Interviewer: What is the target, and where does the binder sit?

Designer: It is an ATP-cone domain-containing protein from Candidatus Saccharibacteria. The binder, a nanobody, sits on a mostly helical surface that mixes charged residues with a small hydrophobic patch. All structures and binding effects here come from computer models of the interface, not from measurement.

Interviewer: The target sequence is: MVDTMLVKRGGGLEAYDPAKLRSSLAAACKSVRAPEGEAETSAALAVARVERWLMGRPEVTTADIRRKAAEALVVYNPEAAYIYQQHKNIS

The starting nanobody is: QVQLQESGGGLVQPGGSLRLSCAASGSISSIKYMGWYRQPPGKQREWVATILSDGDIAYADSVKGRFAISRDNAKNTVYLQMNDLKPEDTAVYYCNAAWKGSESWGQGTQVTVSS

Folding the sequences together gives this model.
Amino acid sequence: MVDTMLVKRGGGLEAYDPAKLRSSLAAACKSVRAPEGEAETSAALAVARVERWLMGRPEVTTADIRRKAAEALVVYNPEAAYIYQQHKNIS
Amino acid sequence: QVQLQESGGGLVQPGGSLRLSCAASGSISSIKYMGWYRQPPGKQREWVATILSDGDIAYADSVKGRFAISRDNAKNTVYLQMNDLKPEDTAVYYCNAAWKGSESWGQGTQVTVSS
């Protein structure tokens, strides 16, 4: 389990939540009409890529994790990655 | 088009094991992802595990360490080895294959974990 903290724009801390990230990425995929299976798979694999980057990092900014999540999602669904970057509170 | 045929379901006692198979046929070279989903009684279908054509694997948290997905490229078959089965694993298990913008589902195979 990754134990990274997210440093929010205002300076507050939030624990990294993989289920929350996965839901947001899947929602972005569904918003561009990806089938349910593709959306869930793309999100899960993108989260796995983000978590490999998070290993050994006790803190990252929310902007960093959003950027890394979008980069990871591009591999599977570039259109969804663009939508994800444009929306602050998807899901 | 891609056709999927699941097999391997059945009745098993808690702590037991089952191995599901999903054979793919048709336009299989376009497949990017194959995976397993399940629909427990009275609940929505949920993701279980996925394997990519390059061998990357992801699992749902509820099955990590107990289930293993694998692929035999020569047979165009994906397997789900299910160990340490629990009553909450009871569900219809569906095979899914996906590529850009499209997907296929199998008919499902029943797995029942009960004393």

How do they meet?

Designer: Numbering runs sequentially along each chain, not by an antibody scheme. Binder Tyr37, in the framework, and Glu103, in the CDR3 loop, hydrogen-bond to the backbone of target Gly37. Framework Arg45 forms a salt bridge with target Glu36, and framework Trp47 covers target Glu40 and Ala44. In CDR2, Thr50 hydrogen-bonds to target Thr41, and Leu52 rests against target Leu45.

Interviewer: Each design changes the best nanobody so far, the template. What does Leu52→Gln do?

Designer: Predicted affinity is higher, so this becomes the template. Glutamine still lies against target Leu45. Binder Tyr37 loses its packing against target Gly37, but binder Trp47, Thr50 and Trp105 pick up target Arg22, Leu45 and Glu36, respectively. The benefit may come from that wider settling.

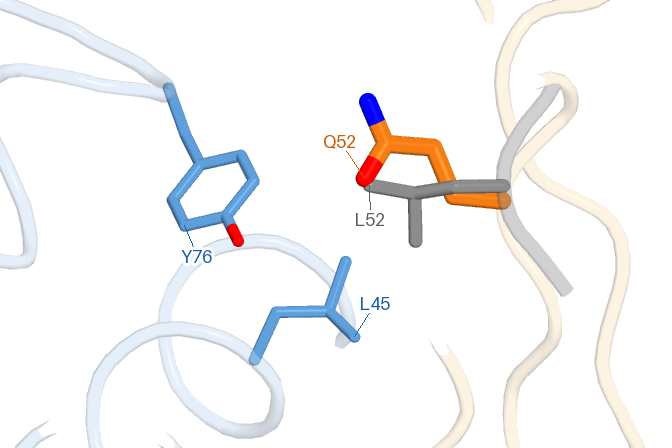
Leu52→Gln, with the old side chain in gray, the new in orange, and target Leu45 and Tyr76 in blue. Here and below, any dashes link polar atoms that lie close in one sampled model; a bond that most other predictions lack is treated as absent in the text.

Interviewer: And Asp56→Glu, also in CDR2?

Designer: It is a predicted gain, and is carried forward. Aspartate only hydrogen-bonds to target Tyr76. Glutamate keeps that bond, meets target Leu45 and forms salt bridges with target Arg49 and Arg52. Its extra methylene probably gives the same charge a better reach.

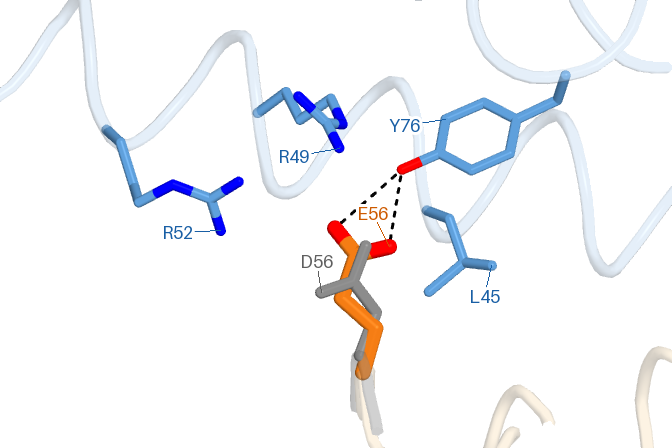
Asp56→Glu with target Leu45, Arg49, Arg52 and Tyr76.

Interviewer: What about nearby Asp54→Ser?

Designer: That design is a much poorer predicted binder, so the template stands. Neither side chain has a steady partner on the target, and the contacts do not explain the drop.

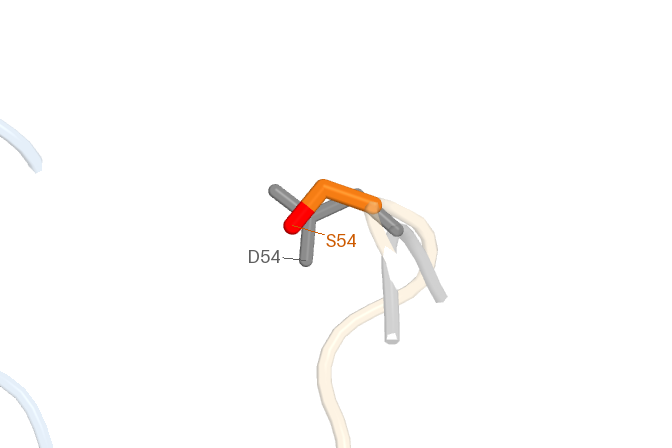
Asp54→Ser, with no target residue near enough to draw.

Interviewer: How do Tyr33→Leu in CDR1, Glu56→Gln in CDR2 and Gly101→Ser in CDR3 fare together?

Designer: They bring a large predicted loss. In the template, Tyr33 lies against target Thr41, Leu45 and Tyr76, Glu56 pairs with the target arginines, and the Gly101 backbone bonds to target Glu38. The variant cannot be placed reliably, and no single substitution can be blamed.

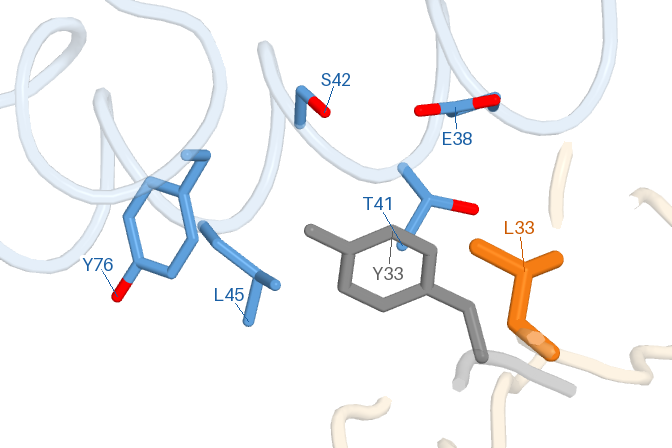
Tyr33→Leu with target Glu38, Thr41, Leu45 and Tyr76.

Interviewer: What happens with Ser102→Ile in CDR3?

Designer: Predicted affinity is lower, so serine stays. It grazes target Pro35 and Glu38, whereas isoleucine finds no lasting contact. Binder Tyr33 and Lys100 do gain contacts with target Glu38, but a branched hydrophobic residue may suit this loop poorly.

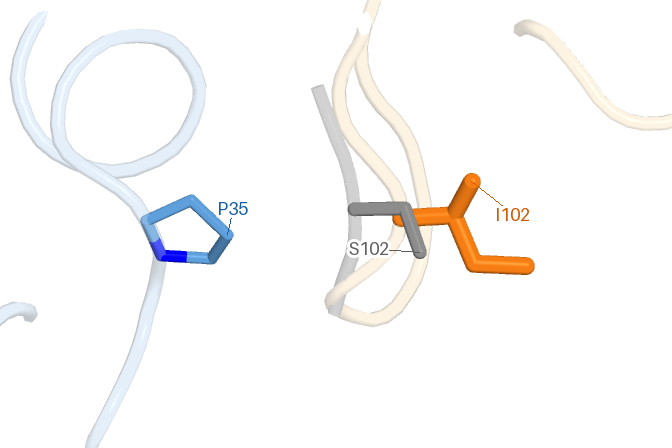
Ser102→Ile with target Pro35.

Interviewer: And Thr50→Ile, Glu56→His and Gly101→Lys combined?

Designer: This is a far poorer predicted binder, with no dependable bound arrangement. It removes the hydroxyl that bonds to target Thr41 and the acid facing the target arginines, and adds bulk beside target Glu38. Any of these could matter.

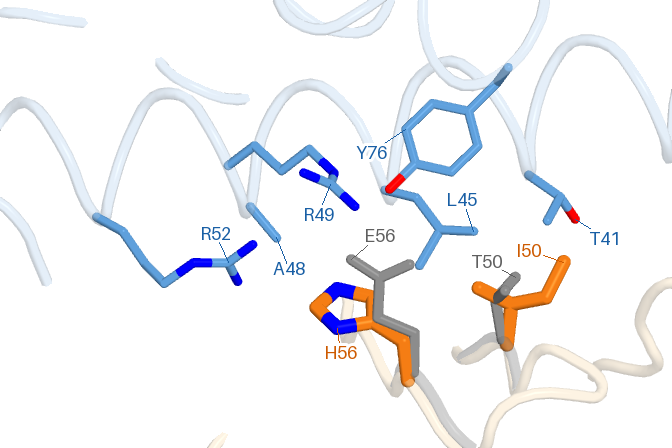
Glu56→His and Thr50→Ile laid onto the template's pose, with target Thr41, Leu45, Arg49, Arg52 and Tyr76.

Interviewer: What of Tyr33→Leu and Gly101→Ser with Ala98→Glu in CDR3?

Designer: Predicted affinity is much lower. The nanobody shifts, with Leu33 now against target Gly37 and Glu38, while binder positions 101 and 56 lose their bonds to target Glu38 and Arg52, respectively. The new Glu98 bonds to the target backbone but brings its negative charge close to target Glu38, where alanine simply packed. Repulsion may contribute, though it is not isolated.

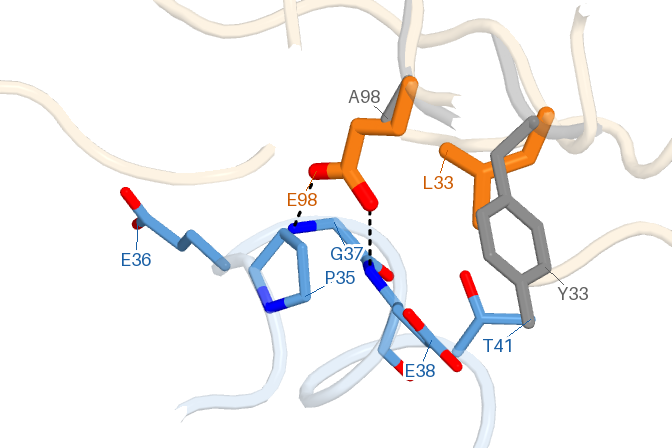
Tyr33→Leu and Ala98→Glu, with the old binder laid onto the new pose, beside target Pro35, Gly37, Glu38 and Thr41.

Interviewer: And Ala98→Gly alone?

Designer: It makes a better predicted binder and the new template. Glycine gives up alanine's contact with target Glu38. Binder Tyr33 leaves target Leu45 and Tyr76 to lie against target Gly37 and Glu38, bonding to the latter's backbone, while binder Tyr37 loses its backbone bond. Removing the methyl group may make room for the Tyr33 ring.

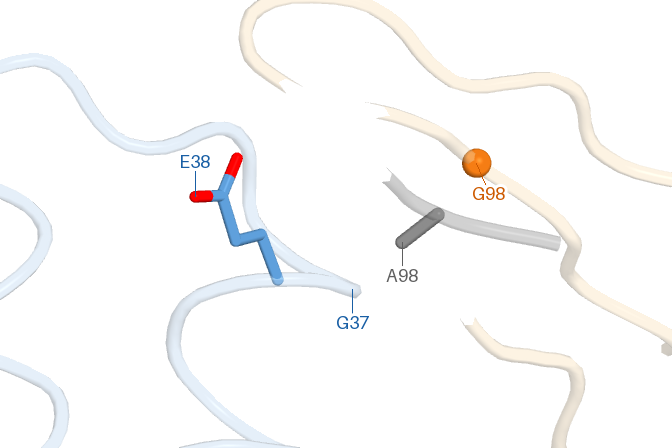
Ala98→Gly with target Gly37 and Glu38.

Interviewer: What follows from Thr50→Ile, Glu56→Asp and Gly101→Arg?

Designer: A large predicted loss, despite new contacts. Binder Asp56 pairs with target Arg49, and binder Arg101 reaches target Val32, Pro35 and Glu79. However, hydrogen bonds disappear from binder positions 50, 101 and 103 to target Thr41, Glu38 and Glu36, respectively. The new salt bridges apparently cannot compensate.

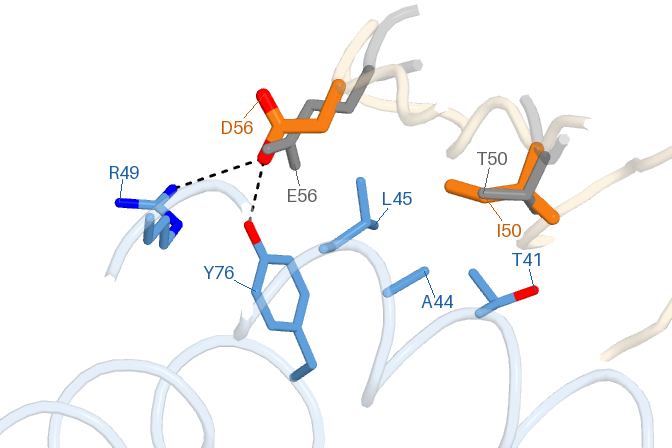
Glu56→Asp and Thr50→Ile with target Thr41, Leu45, Arg49 and Tyr76.

Interviewer: How about Ile57→Lys in CDR2?

Designer: Predicted affinity is about the same, and the template is kept. Either side chain only brushes target Leu45, so there seems little to win or lose.

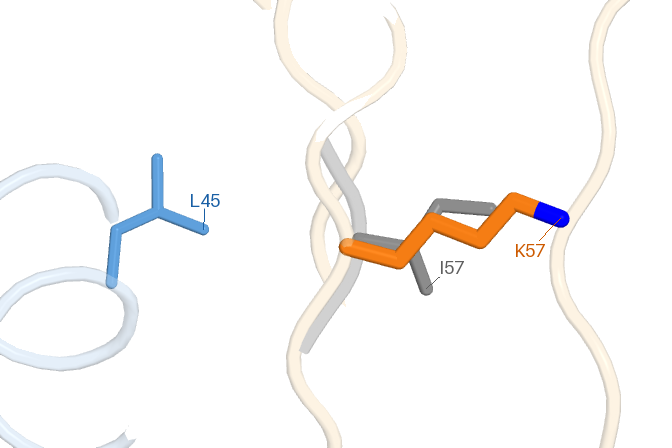
Ile57→Lys with target Leu45.

Interviewer: And Asn96→Leu, at the base of CDR3?

Designer: The predicted loss is large. Leucine presses against target Gly37, which asparagine only skims, while binder Glu103 and Trp105 lose their contacts with target Glu36. The bulkier, nonpolar group may disturb its neighbours' fit.

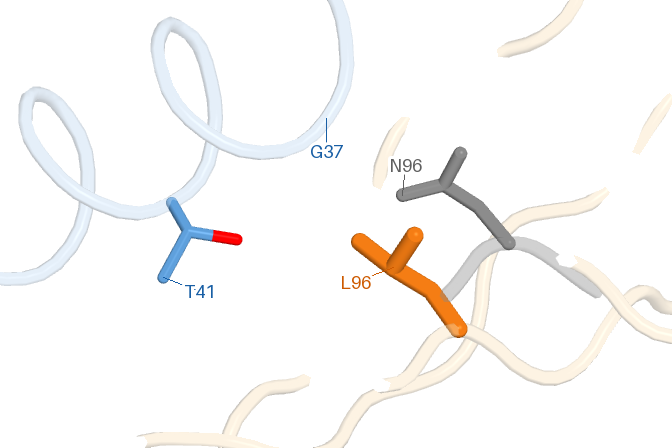
Asn96→Leu with target Gly37 and Thr41.

Interviewer: What do Glu56→Gln and Ile57→Pro do alongside Lys100→Thr in CDR3?

Designer: They give a much poorer predicted binder. Binder Gln56 loses glutamate's hydrogen bond to target Tyr76 and its close packing. Proline loses a faint contact with target Leu45 and may strain the backbone, while threonine, like lysine, hardly reaches target Glu38. Their effects cannot be separated.

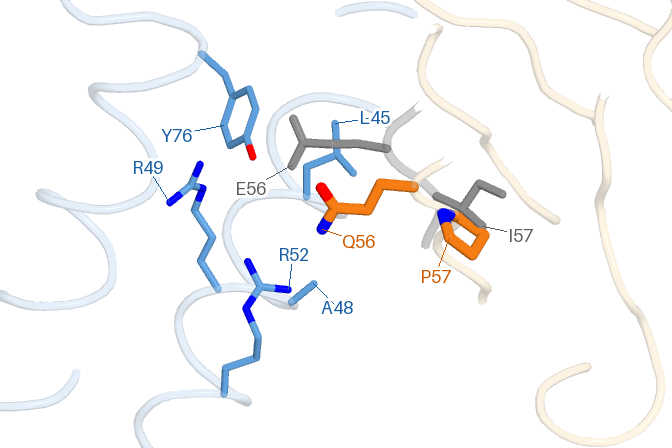
Glu56→Gln and Ile57→Pro with target Leu45, Arg49, Arg52 and Tyr76.

Interviewer: What about Glu103→Ile?

Designer: Predicted affinity is far lower, and no convincing complex emerges. The glutamate rests on target Pro35 and hydrogen-bonds to the backbone of target Glu36 and Gly37. Backbone NH groups at the start of a helix generally welcome a carboxylate, and isoleucine's side chain cannot accept such bonds.

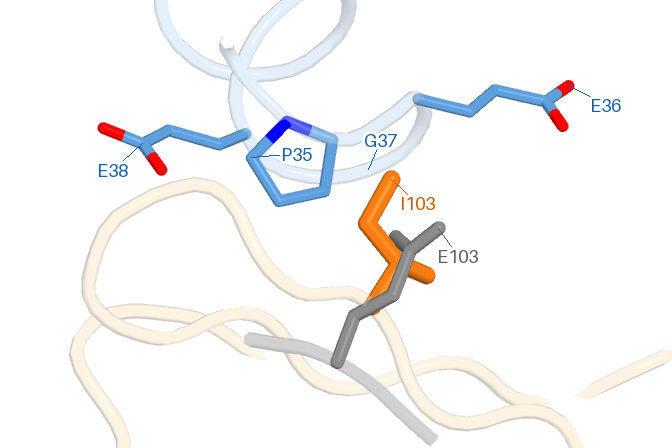
Glu103→Ile laid onto the template's pose, with target Pro35, Glu36, Gly37 and Glu38.

Interviewer: And Ser30→Ile in CDR1, with Gln52→Ile and Asp54→Ser?

Designer: Together they are a predicted gain, and all enter the template. Binder Ile52 takes over glutamine's contact with target Leu45, which binder Thr50 now also meets, while binder Gly101 loses its bond to target Glu38. Binder positions 30 and 54 have no steady contact before or after. Better hydrophobic packing is plausible but unproven. Asp54→Ser alone is a large predicted loss on an earlier template, so context seems to matter.

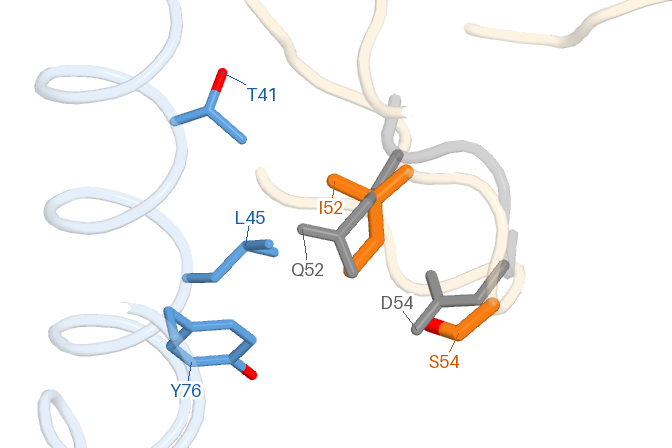
Gln52→Ile and Asp54→Ser with target Thr41, Leu45 and Tyr76.

Interviewer: How does Tyr33→Pro fare?

Designer: It is a far poorer predicted binder, whose position on the target is uncertain. Tyrosine covers target Gly37, Glu38 and Thr41 and bonds to the Glu38 backbone. Proline lacks that reach and the hydroxyl, and may also distort CDR1.

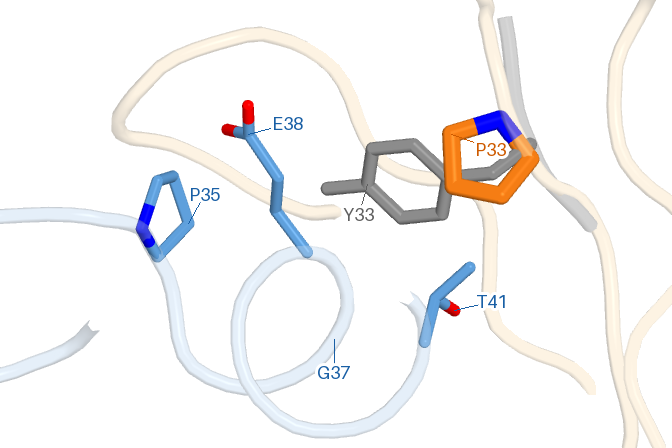
Tyr33→Pro laid onto the template's pose, with target Pro35, Gly37, Glu38 and Thr41.

Interviewer: What does Ile57→Lys do on this template?

Designer: It leaves predicted affinity essentially unchanged and is not adopted. Both residues again make only glancing contact with target Leu45.

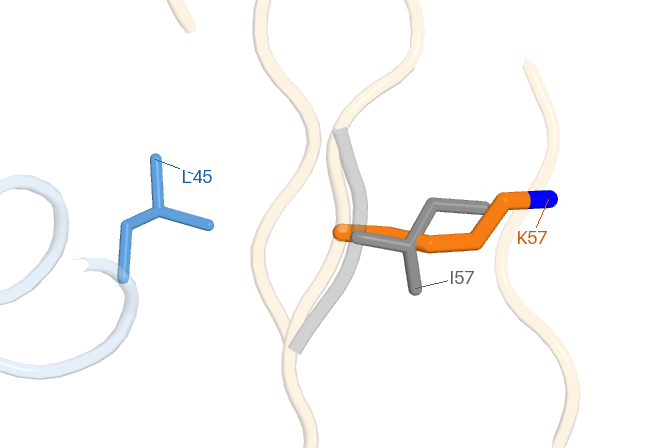
Ile57→Lys beside target Leu45.

Interviewer: And Glu103→Pro?

Designer: That brings a large predicted loss. Proline still meets target Pro35, and binder Gly101 regains its bond to target Glu38, but glutamate's bonds to the target backbone are gone. Packing alone appears insufficient here.

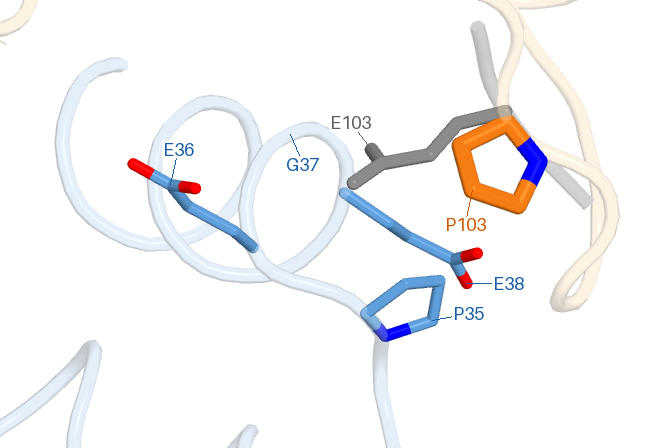
Glu103→Pro with target Pro35, Glu36, Gly37 and Glu38.

Interviewer: What about Ile57→Met?

Designer: There is no appreciable predicted change, so isoleucine stays. Methionine likewise just skims target Leu45, which fits a peripheral position.

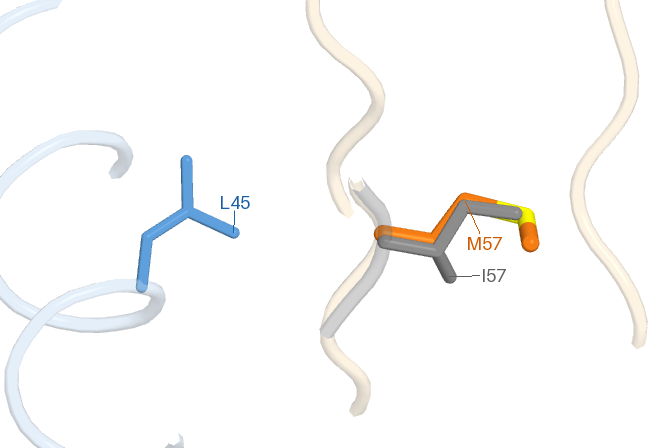
Ile57→Met with target Leu45.

Interviewer: And Tyr33→Arg, Ile57→Tyr and Glu103→Ser together?

Designer: Predicted affinity is much lower. Of their former partners, binder Arg33 keeps only target Thr41, and binder Ser103 only the backbone of target Glu36. Binder Tyr57 stays marginal, and binder Glu56 loses its packing against target Tyr76. New hydrogen bonds from binder Tyr37 seemingly cannot offset these losses.

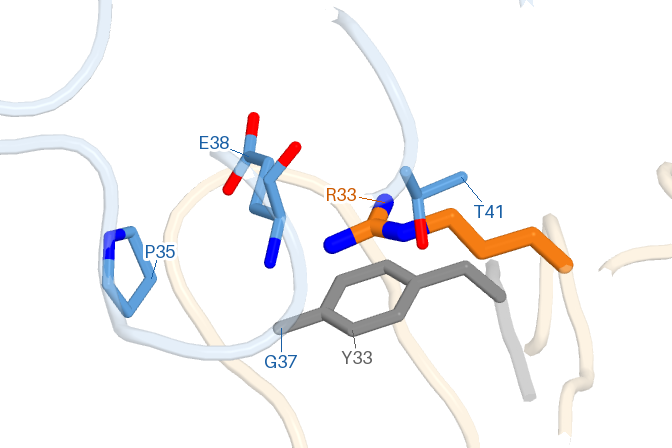
Tyr33→Arg with target Pro35, Gly37, Glu38 and Thr41.

Interviewer: Which design is best overall?

Designer: The one that differs from the start by Ser30→Ile, Leu52→Ile, Asp54→Ser, Asp56→Glu and Ala98→Gly. It is a far better predicted binder, with a confidently modelled interface. Its sequence is: QVQLQESGGGLVQPGGSLRLSCAASGSISIIKYMGWYRQPPGKQREWVATIISSGEIAYADSVKGRFAISRDNAKNTVYLQMNDLKPEDTAVYYCNAGWKGSESWGQGTQVTVSS

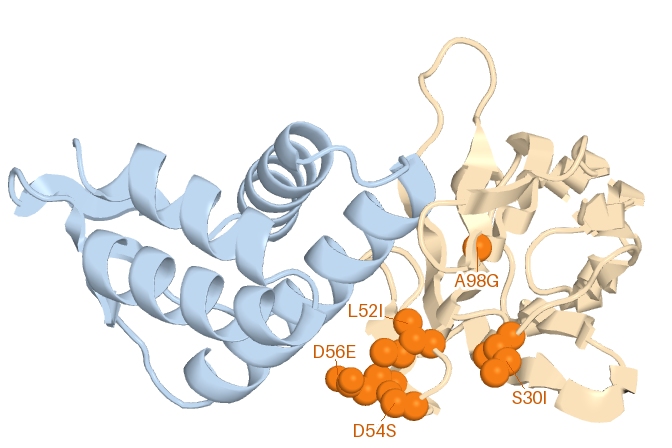
The final complex, with the target pale blue, the binder pale orange and the side chains that differ from the start as orange spheres.

Interviewer: So what does this target want from a binder?

Designer: Around target Pro35 to Glu38, the predictions favor side chains that both pack and bond to the backbone: binder Tyr33 and Glu103, with glycine at 98 apparently leaving room. Along the helix, the favored design has binder Thr50 bonding to target Thr41, binder Ile52 against target Leu45, and a long acidic side chain, binder Glu56, reaching target Arg49 and Tyr76.

The framework takes part too. Its Trp47 covers target Arg22 and Ala44, its Arg45 and Trp105 meet target Glu36, and its Lys64 pairs with target Glu51, although binder Asp61 puts a like charge nearby.

Binder position 57 tolerates lysine or methionine. The predictions argue against replacing binder Tyr33 or Glu103, against bulky hydrophobic residues at 96 or 102 and, less certainly, against an acid at 98 or losing the hydroxyl at 50 or the charge at 56.